Side-chain changes in a minibinder against an EAL domain protein

The target is an EAL domain-containing protein from Xanthomonadales.

Target sequence: MAAHDDITPSAVHEGMNRNELFLEYLPTIALQEHGRCVGCEALVRWRRGSHVLYPGDFVPVVEDTPVSGLLTYWVIDTVASELGDWLRRHRSAHVGINIPPEVLGRGGLEYASRRAALFEVRRQIILEITERGIPDRLGLAELRDLARGHQLIAMDDVDLDESNFIVLSRQPVPVIKLDKAFVASLTGTGGARLEQVAALIRMPGHYVVAEGVETVAQERLLRDIGVQYAQGWLYSKSVPAEELKAFYAARS

Starting binder sequence: NVYGDFLFAIEGHRFVFKKLIRRIEDGEDVEENKELLKEAVKQFAIDKAKQMEMIDEKERKNR

Folding the sequences together gives this model.
């Protein structure tokens, strides 16, 4: 079948116009607060016939094209439509939105946020910057402005070692997302090395979100070393907006 | 439609220009913001070229 072979920037754009794209929301759990749900991450999906494509199948195709921005703004509009009122009613809830680095510094985020009426809840939005590219001078300037305005910024998919973690933990508004592979690696880590990792995670000035948590053993370890938040199939798969709202309410 | 998308992109760049010009006029980090404004003008031209390519492609398909 040619579903993956014919994925082009134009096809993604047409998919948006045909209502073939939709969002699912992956709940975020507070490990240090008895598993309370604190929010979610918005994840794009593309329904093509009987198949659902995931971001890895099509997001790379639109990188560094105008469609990358259009997709990002579509996500902002859709979050506003599906969760905007909910965010206004639940001021402690947060929603993560994935931002390609090439979108930063072009004004589109502010424009889209204002059009969608998400600007007034912007401090409940976590801008998750993907690590696939370094923002340019304009993008870095926007990140500094956002940090000064107390916008939450997450660095996603970062390969961590001791050196990288120290650098990342010193950022002015770091939400640091530990990927699934790193989380999996911790279960085999020896005592002295694990204590070094724990000391880094507990340093002030940042929040750590662990991804891909699938087992109680992983959860226990992450909690014990001080990780504040977790996402993963242990708690829930990504779900539609109404199911997210129900999940949040049930875990208060 | 593609022309609506084009207008949307123009509005985004307008926010950047207005912000940087205001900061320069107010005396905020003037030399840095002048350099950022030069970069913003260059980036606007690059983005316009990419958007025009996208528009031209869609017009060919719609003939």
């Amino acid at each position: 079948m040619a579903a993956h072979d014919d994925i082009t920037p134009s096809a993604v754009h047409e998919g948006m116009n045909r209502n073939e794209l939709f969002l699912e929301y992956l709940p975020t759990i507070a490990l240090q607060e008895h598993g309370r749900c604190v929010g979610c991450e918005a994840l794009v999906r593309w329904r093509r016939g009987s198949h659902v494509l995931y971001p890895g199948d099509f997001v790379p195709v639109v990188e560094d094209t105008p469609v990358s921005g259009l997709l990002t703004y579509w996500v902002i509009d859709t979050v506003a439509s599906e969760l905007g009122d909910w965010l206004r009613r639940h001021r402690s809830a947060h929603v993560g939105i994935n931002i390609p680095p090439e979108v930063l510094g072009r004004g589109g985020l502010e424009y889209a946020s204002r059009r969608a009426a998400l600007f007034e809840v912007r401090r409940q939005i976590i801008l998750e910057i993907t690590e696939r590219g370094i923002p340019d001078r304009l993008g870095l300037a926007e990140l500094r402005d956002l940090a000064r305005g107390h916008q939450l910024i997450a660095m996603d998919d970062v390969d961590l070692d001791e050196s990288n973690f120290i650098v990342l933990s010193r950022q002015p508004v770091p939400v640091i997302k530990l990927d699934k592979a790193f989380v999996a690696s911790l279960t085999g880590t020896g005592g002295a090395r694990l204590e070094q990792v724990a000391a880094l995670i507990r340093m002030p000035g940042h929040y750590v979100v662990a991804e891909g948590v699938e087992t109680v053993a992983q959860e226990r370890l992450l909690r014990d070393i001080g990780v504040q938040y977790a996402q993963g199939w242990l708690y829930s798969k990504s779900v539609p907006a109404e199911e997210l709202k129900a999940f949040y309410a049930a875990r208060s | 439609n593609v022309y609506g998308d084009f207008l949307f992109a123009i509005e985004g760049h307008r926010f950047v220009f207005k912000k940087l010009i205001r900061r320069i006029e107010d005396g905020e980090d003037v030399e840095e913001n002048k350099e950022l404004l030069k970069e913003a003008v260059k980036q606007f031209a690059i983005d316009k070229a990419k958007q025009m390519e996208m528009i031209d492609e869609k017009e060919r398909k719609n003939r």

All structures and binding outcomes here are computational predictions, and none has been measured.

1. Glu11Phe, in the binder's first helix, sends computed binding down sharply. The glutamate rests against target Tyr111, whereas the mutant has no reliably predicted placement on the target. A rigid ring may fit poorly where a flexible, polar side chain lay. The starting design remains the current lead.

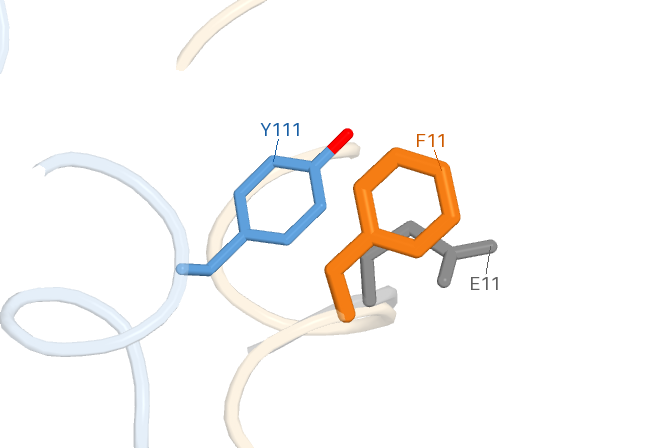
Glu11Phe overlaid on the earlier design's pose near target Tyr111, with the old side chain gray, the new one orange and the target blue. In every panel, a dashed line is a polar contact in that particular model; the discussion ignores those that don't recur across predictions.

2. Glu35Asp, in the second helix, leaves predicted affinity about the same. Both acids only graze target Arg137, so the shorter one probably has little to lose. A distant hydrogen bond from binder Lys61 to target Ser10 disappears without evident cost. The change is not kept.

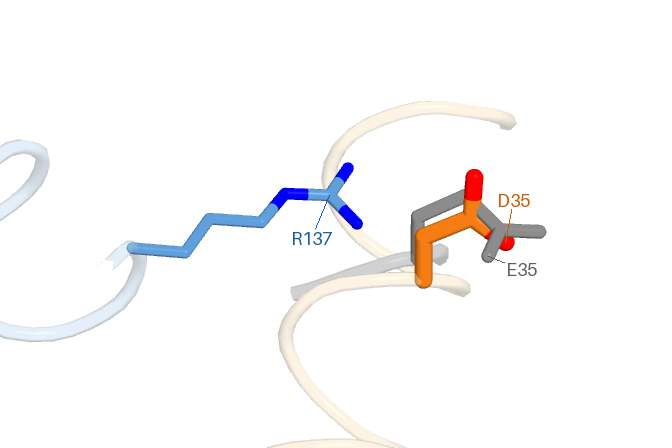
Glu35Asp beside target Arg137.

3. With Val16Arg, in the first helix, the design is predicted to bind far more weakly. Valine lies against target Arg106, and the mutant yields no dependable model of the complex. A longer, positive side chain there would plausibly both crowd and repel the target's arginine. Valine stays.

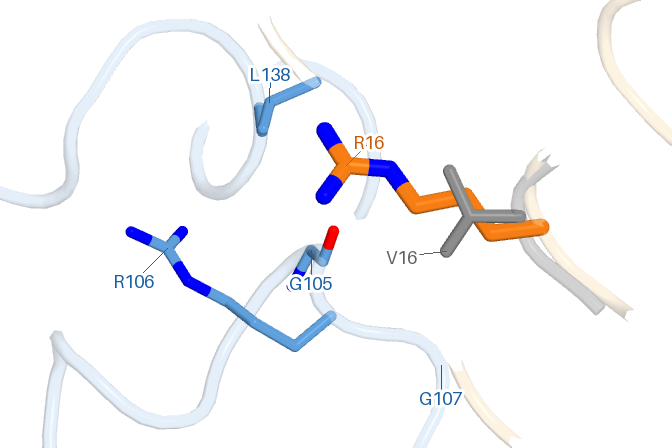
Val16Arg overlaid on the earlier design's pose, with target Gly105, Arg106, Gly107 and Leu138.

4. Arg14Ile and Phe15Leu, made together in the first helix, come out ahead in the prediction. Neither residue at position 14 keeps contact with the target. At position 15, leucine retains phenylalanine's packing against target Glu110 and Tyr111 but no longer reaches Arg114. Leucine may fit more comfortably, or losing a positive charge may suit this arginine-rich site, but neither change can be credited alone. This mutant becomes the current lead.

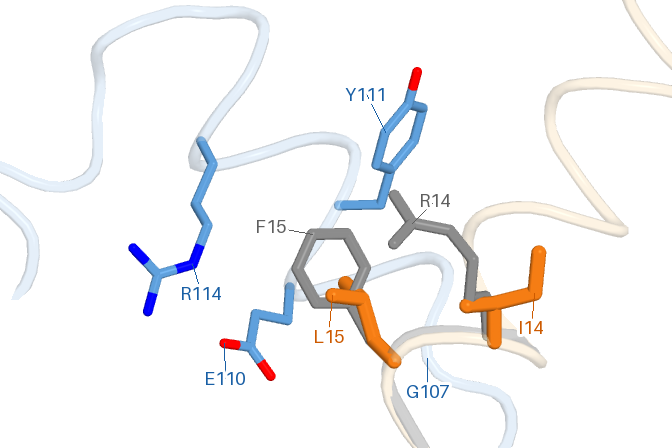
Phe15Leu and Arg14Ile, with target Gly107, Glu110, Tyr111 and Arg114.

5. Leu15Val makes little difference to computed binding. The shorter side chain still meets target Glu110 but loses Tyr111, and a salt bridge between binder Lys19 and target Asp145 also goes. Those contacts appear dispensable here. The current lead keeps leucine.

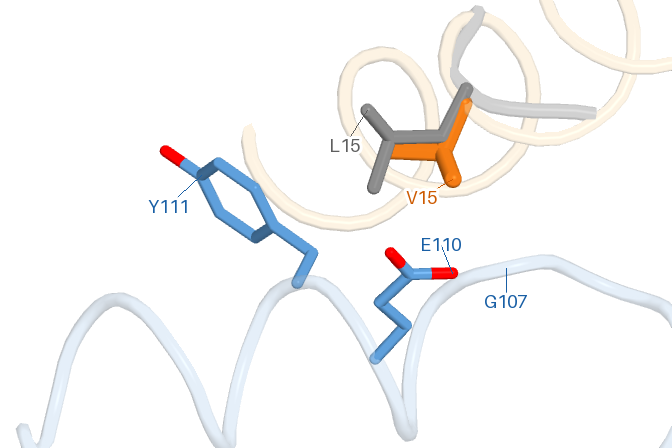
Leu15Val, with target Gly107, Glu110 and Tyr111.

6. When Gly12Ser in the first helix is paired with Lys50Ala in the second, predicted affinity decreases. Glycine skims target Arg106, Gly107, Gly108 and Tyr111, while serine presses on Gly107. Position 50 touches target Pro66 as either lysine or alanine. Elsewhere, binder His13 loses its backbone hydrogen bond to the backbone of target Arg106, and binder Gln51 leaves Pro66. Serine may hold the helix away from the target's loop, although the loss of lysine could also contribute. Both changes are dropped.

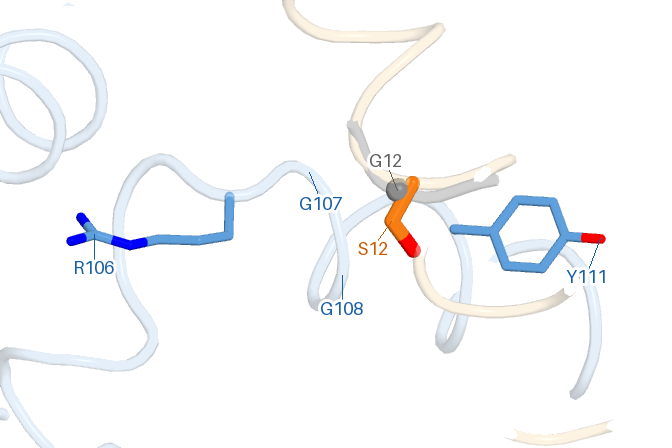
Gly12Ser, with target Arg106, Gly107, Gly108 and Tyr111.

7. Arg23Asn in the first helix and Glu39Asp in the second are together predicted to be harmless. Asparagine gives up a salt bridge to target Asp145 but also removes a positive charge from beside target Arg148. Aspartate keeps the contact with target Leu138 and forms a salt bridge to target Arg137, as binder Glu35 now does too. Gains and losses may cancel, and the current lead stands.

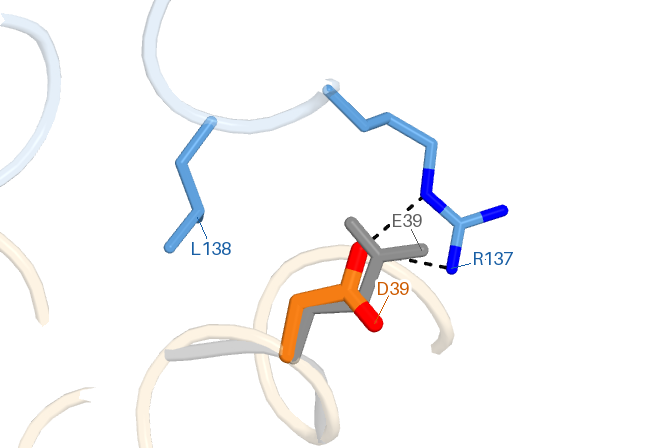
Glu39Asp, with target Arg137 and Leu138.

8. Phe8Trp, in the first helix, comes out level in the prediction. Both rings nestle against target Tyr73, Tyr111, Ala112 and Arg115, though tryptophan loses the contact with Gly108. The site seems to accept a larger ring without rewarding it, and phenylalanine stays.

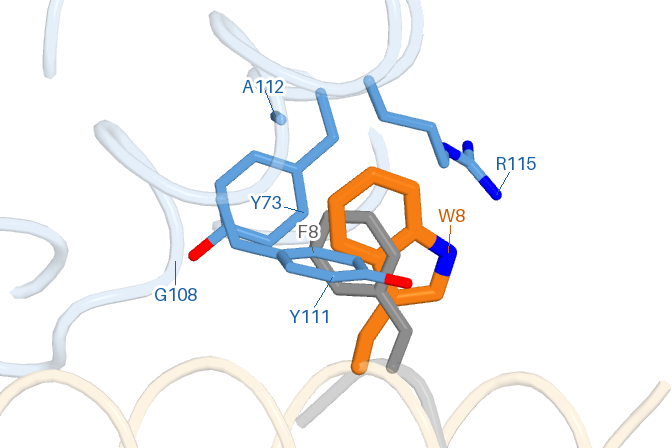
Phe8Trp among target Tyr73, Gly108, Tyr111, Ala112 and Arg115.

9. With Ala45Lys, in the second helix, computed binding goes up. Neither side chain makes a lasting contact with the target. Binder Met54 regains a contact with target His13 that the starting design had, but the contacts do not explain how lysine helps. The mutant becomes the current lead.

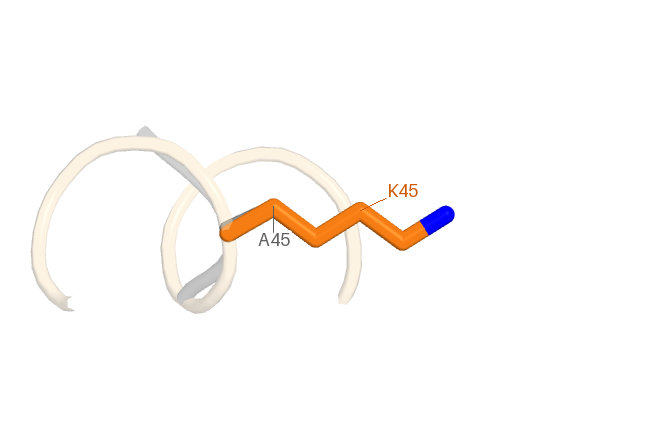
Ala45Lys, with no target residue near enough to be drawn.

10. Lys61Glu, near the end of the second helix, has no appreciable effect on predicted affinity. The lysine's hydrogen bond to target Ser10 is lost, and glutamate sits near the like charge of target Glu14. Tolerance of a charge reversal suggests that this end contributes little. Lysine is retained.

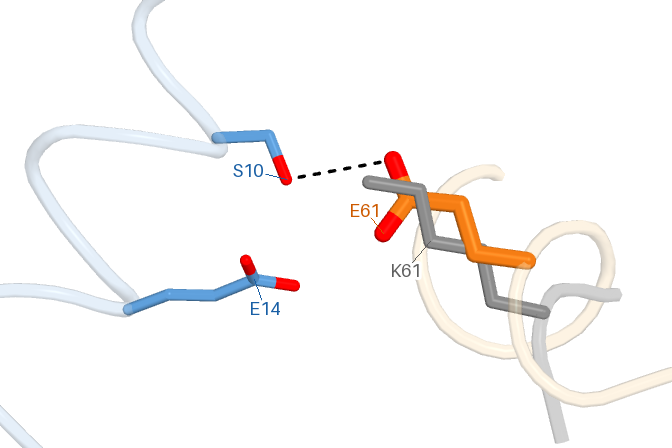
Lys61Glu, with target Ser10 and Glu14.

11. Ala40Ser, also in the second helix, leaves computed binding where it was. Either small residue just brushes target Leu138, so the added hydroxyl apparently neither obstructs nor assists. The change is set aside.

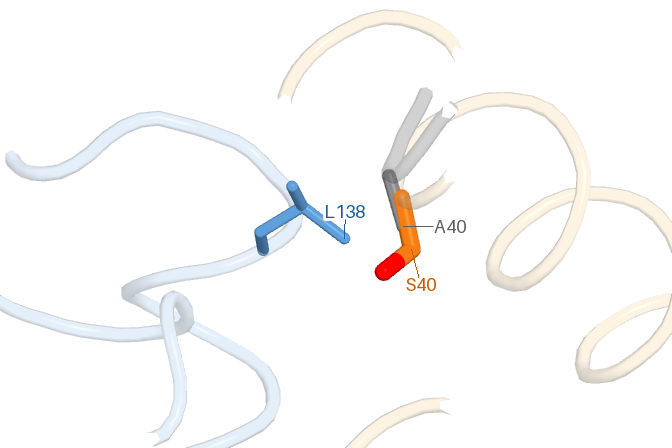
Ala40Ser beside target Leu138.

12. The Gln51His mutant is predicted to bind more tightly. This second-helix position lies against target Pro66 before and after. A flat imidazole ring may cover the proline better than a flexible amide does, though no new partner appears. The change is carried into the current lead.

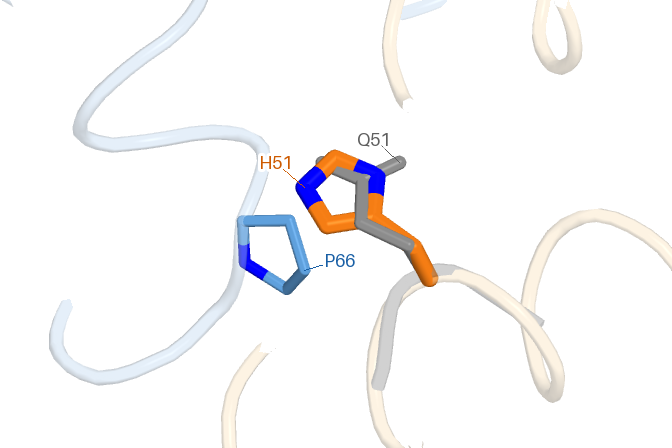
Gln51His beside target Pro66.

13. Gly12Glu comes out far behind in the prediction. Glycine lets the first helix lie close to target Arg106, Gly107, Gly108 and Tyr111, whereas the mutant cannot be placed with confidence. There is probably no room for a long, charged side chain, a reading consistent with the milder setback of the mutant containing Gly12Ser. Glycine stays.

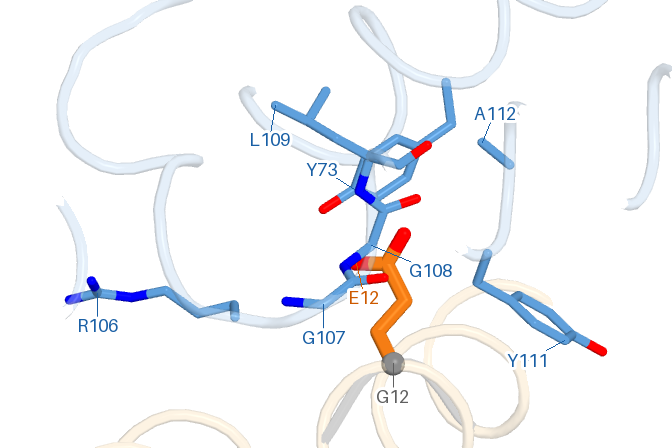
Gly12Glu overlaid on the earlier design's pose, with target Tyr73, Arg106 to Leu109, Tyr111 and Ala112.

14. Phe8His is predicted to be neutral. Histidine preserves the packing against target Tyr73, Gly108, Tyr111 and Ala112, adds a hydrogen bond to the Gly108 backbone, and trades packing on Arg115 for a hydrogen bond. These polar interactions may offset a less hydrophobic ring. The current lead is unchanged.

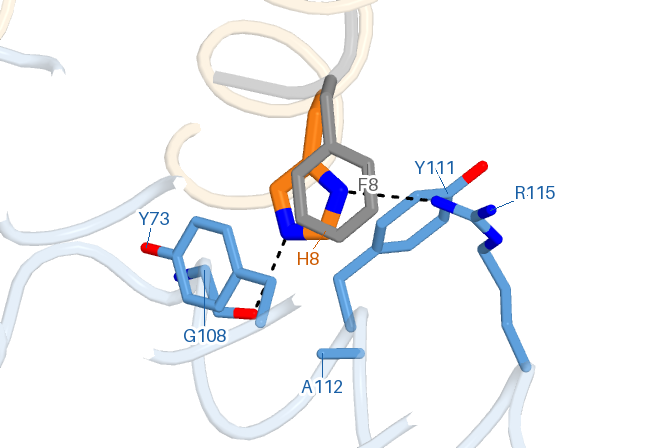
Phe8His among target Tyr73, Gly108, Tyr111, Ala112 and Arg115.

15. After Glu57Asp, late in the second helix, predicted affinity holds steady. Glutamate only just reaches target Ser10 and aspartate falls short, so the contact was probably worth little. The change is not adopted.

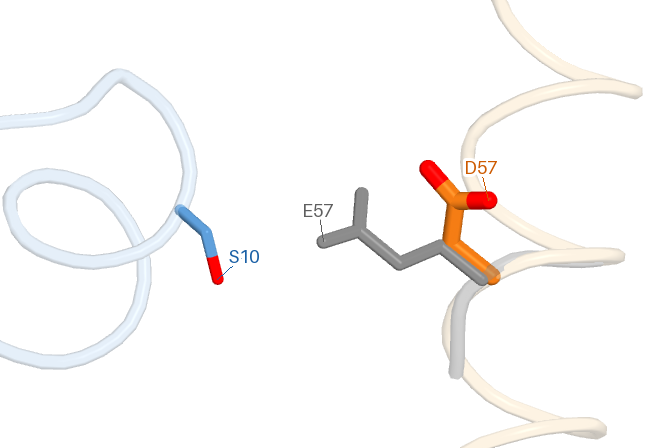
Glu57Asp near target Ser10.

The best design overall is mutant 12, which carries Arg14Ile, Phe15Leu, Ala45Lys and Gln51His. Its interface is modelled with confidence, and it is predicted to bind far more tightly than the starting design.

Final binder sequence: NVYGDFLFAIEGHILVFKKLIRRIEDGEDVEENKELLKEAVKQFKIDKAKHMEMIDEKERKNR

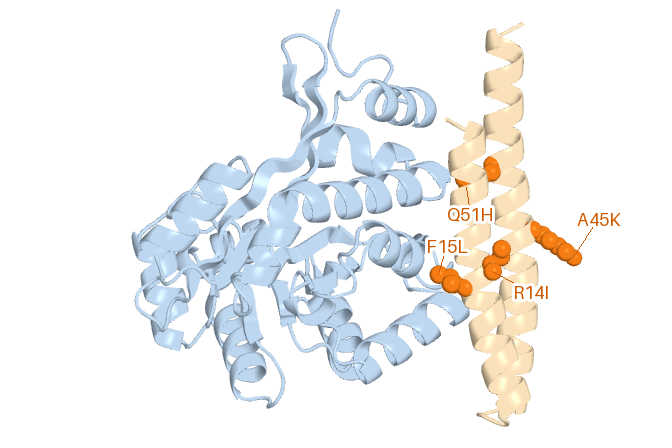
The final complex, with the target pale blue, the binder pale orange and the side chains that differ from the start as orange spheres.

The predictions favor a binder whose first helix fits closely against the target from Arg106 to Tyr111. On the binder, that means glycine at 12, a His13 backbone able to hydrogen-bond to target Arg106, glutamate at 11 and compact valine at 16. Position 8 accepts any of the three aromatic rings tried, and leucine or valine serves at 15. On the second helix, histidine is preferred to glutamine at 51, against target Pro66, and lysine to alanine at 45, away from the interface.

Binder Leu36 and Gln43 cover target Leu138 in the model, though neither was varied. Salt bridges and hydrogen bonds toward the edges appear more forgiving than the center. The changes to avoid lie in that center: a bulky ring at binder position 11, an added side chain at 12, and a long, positive residue at 16, facing target Arg106.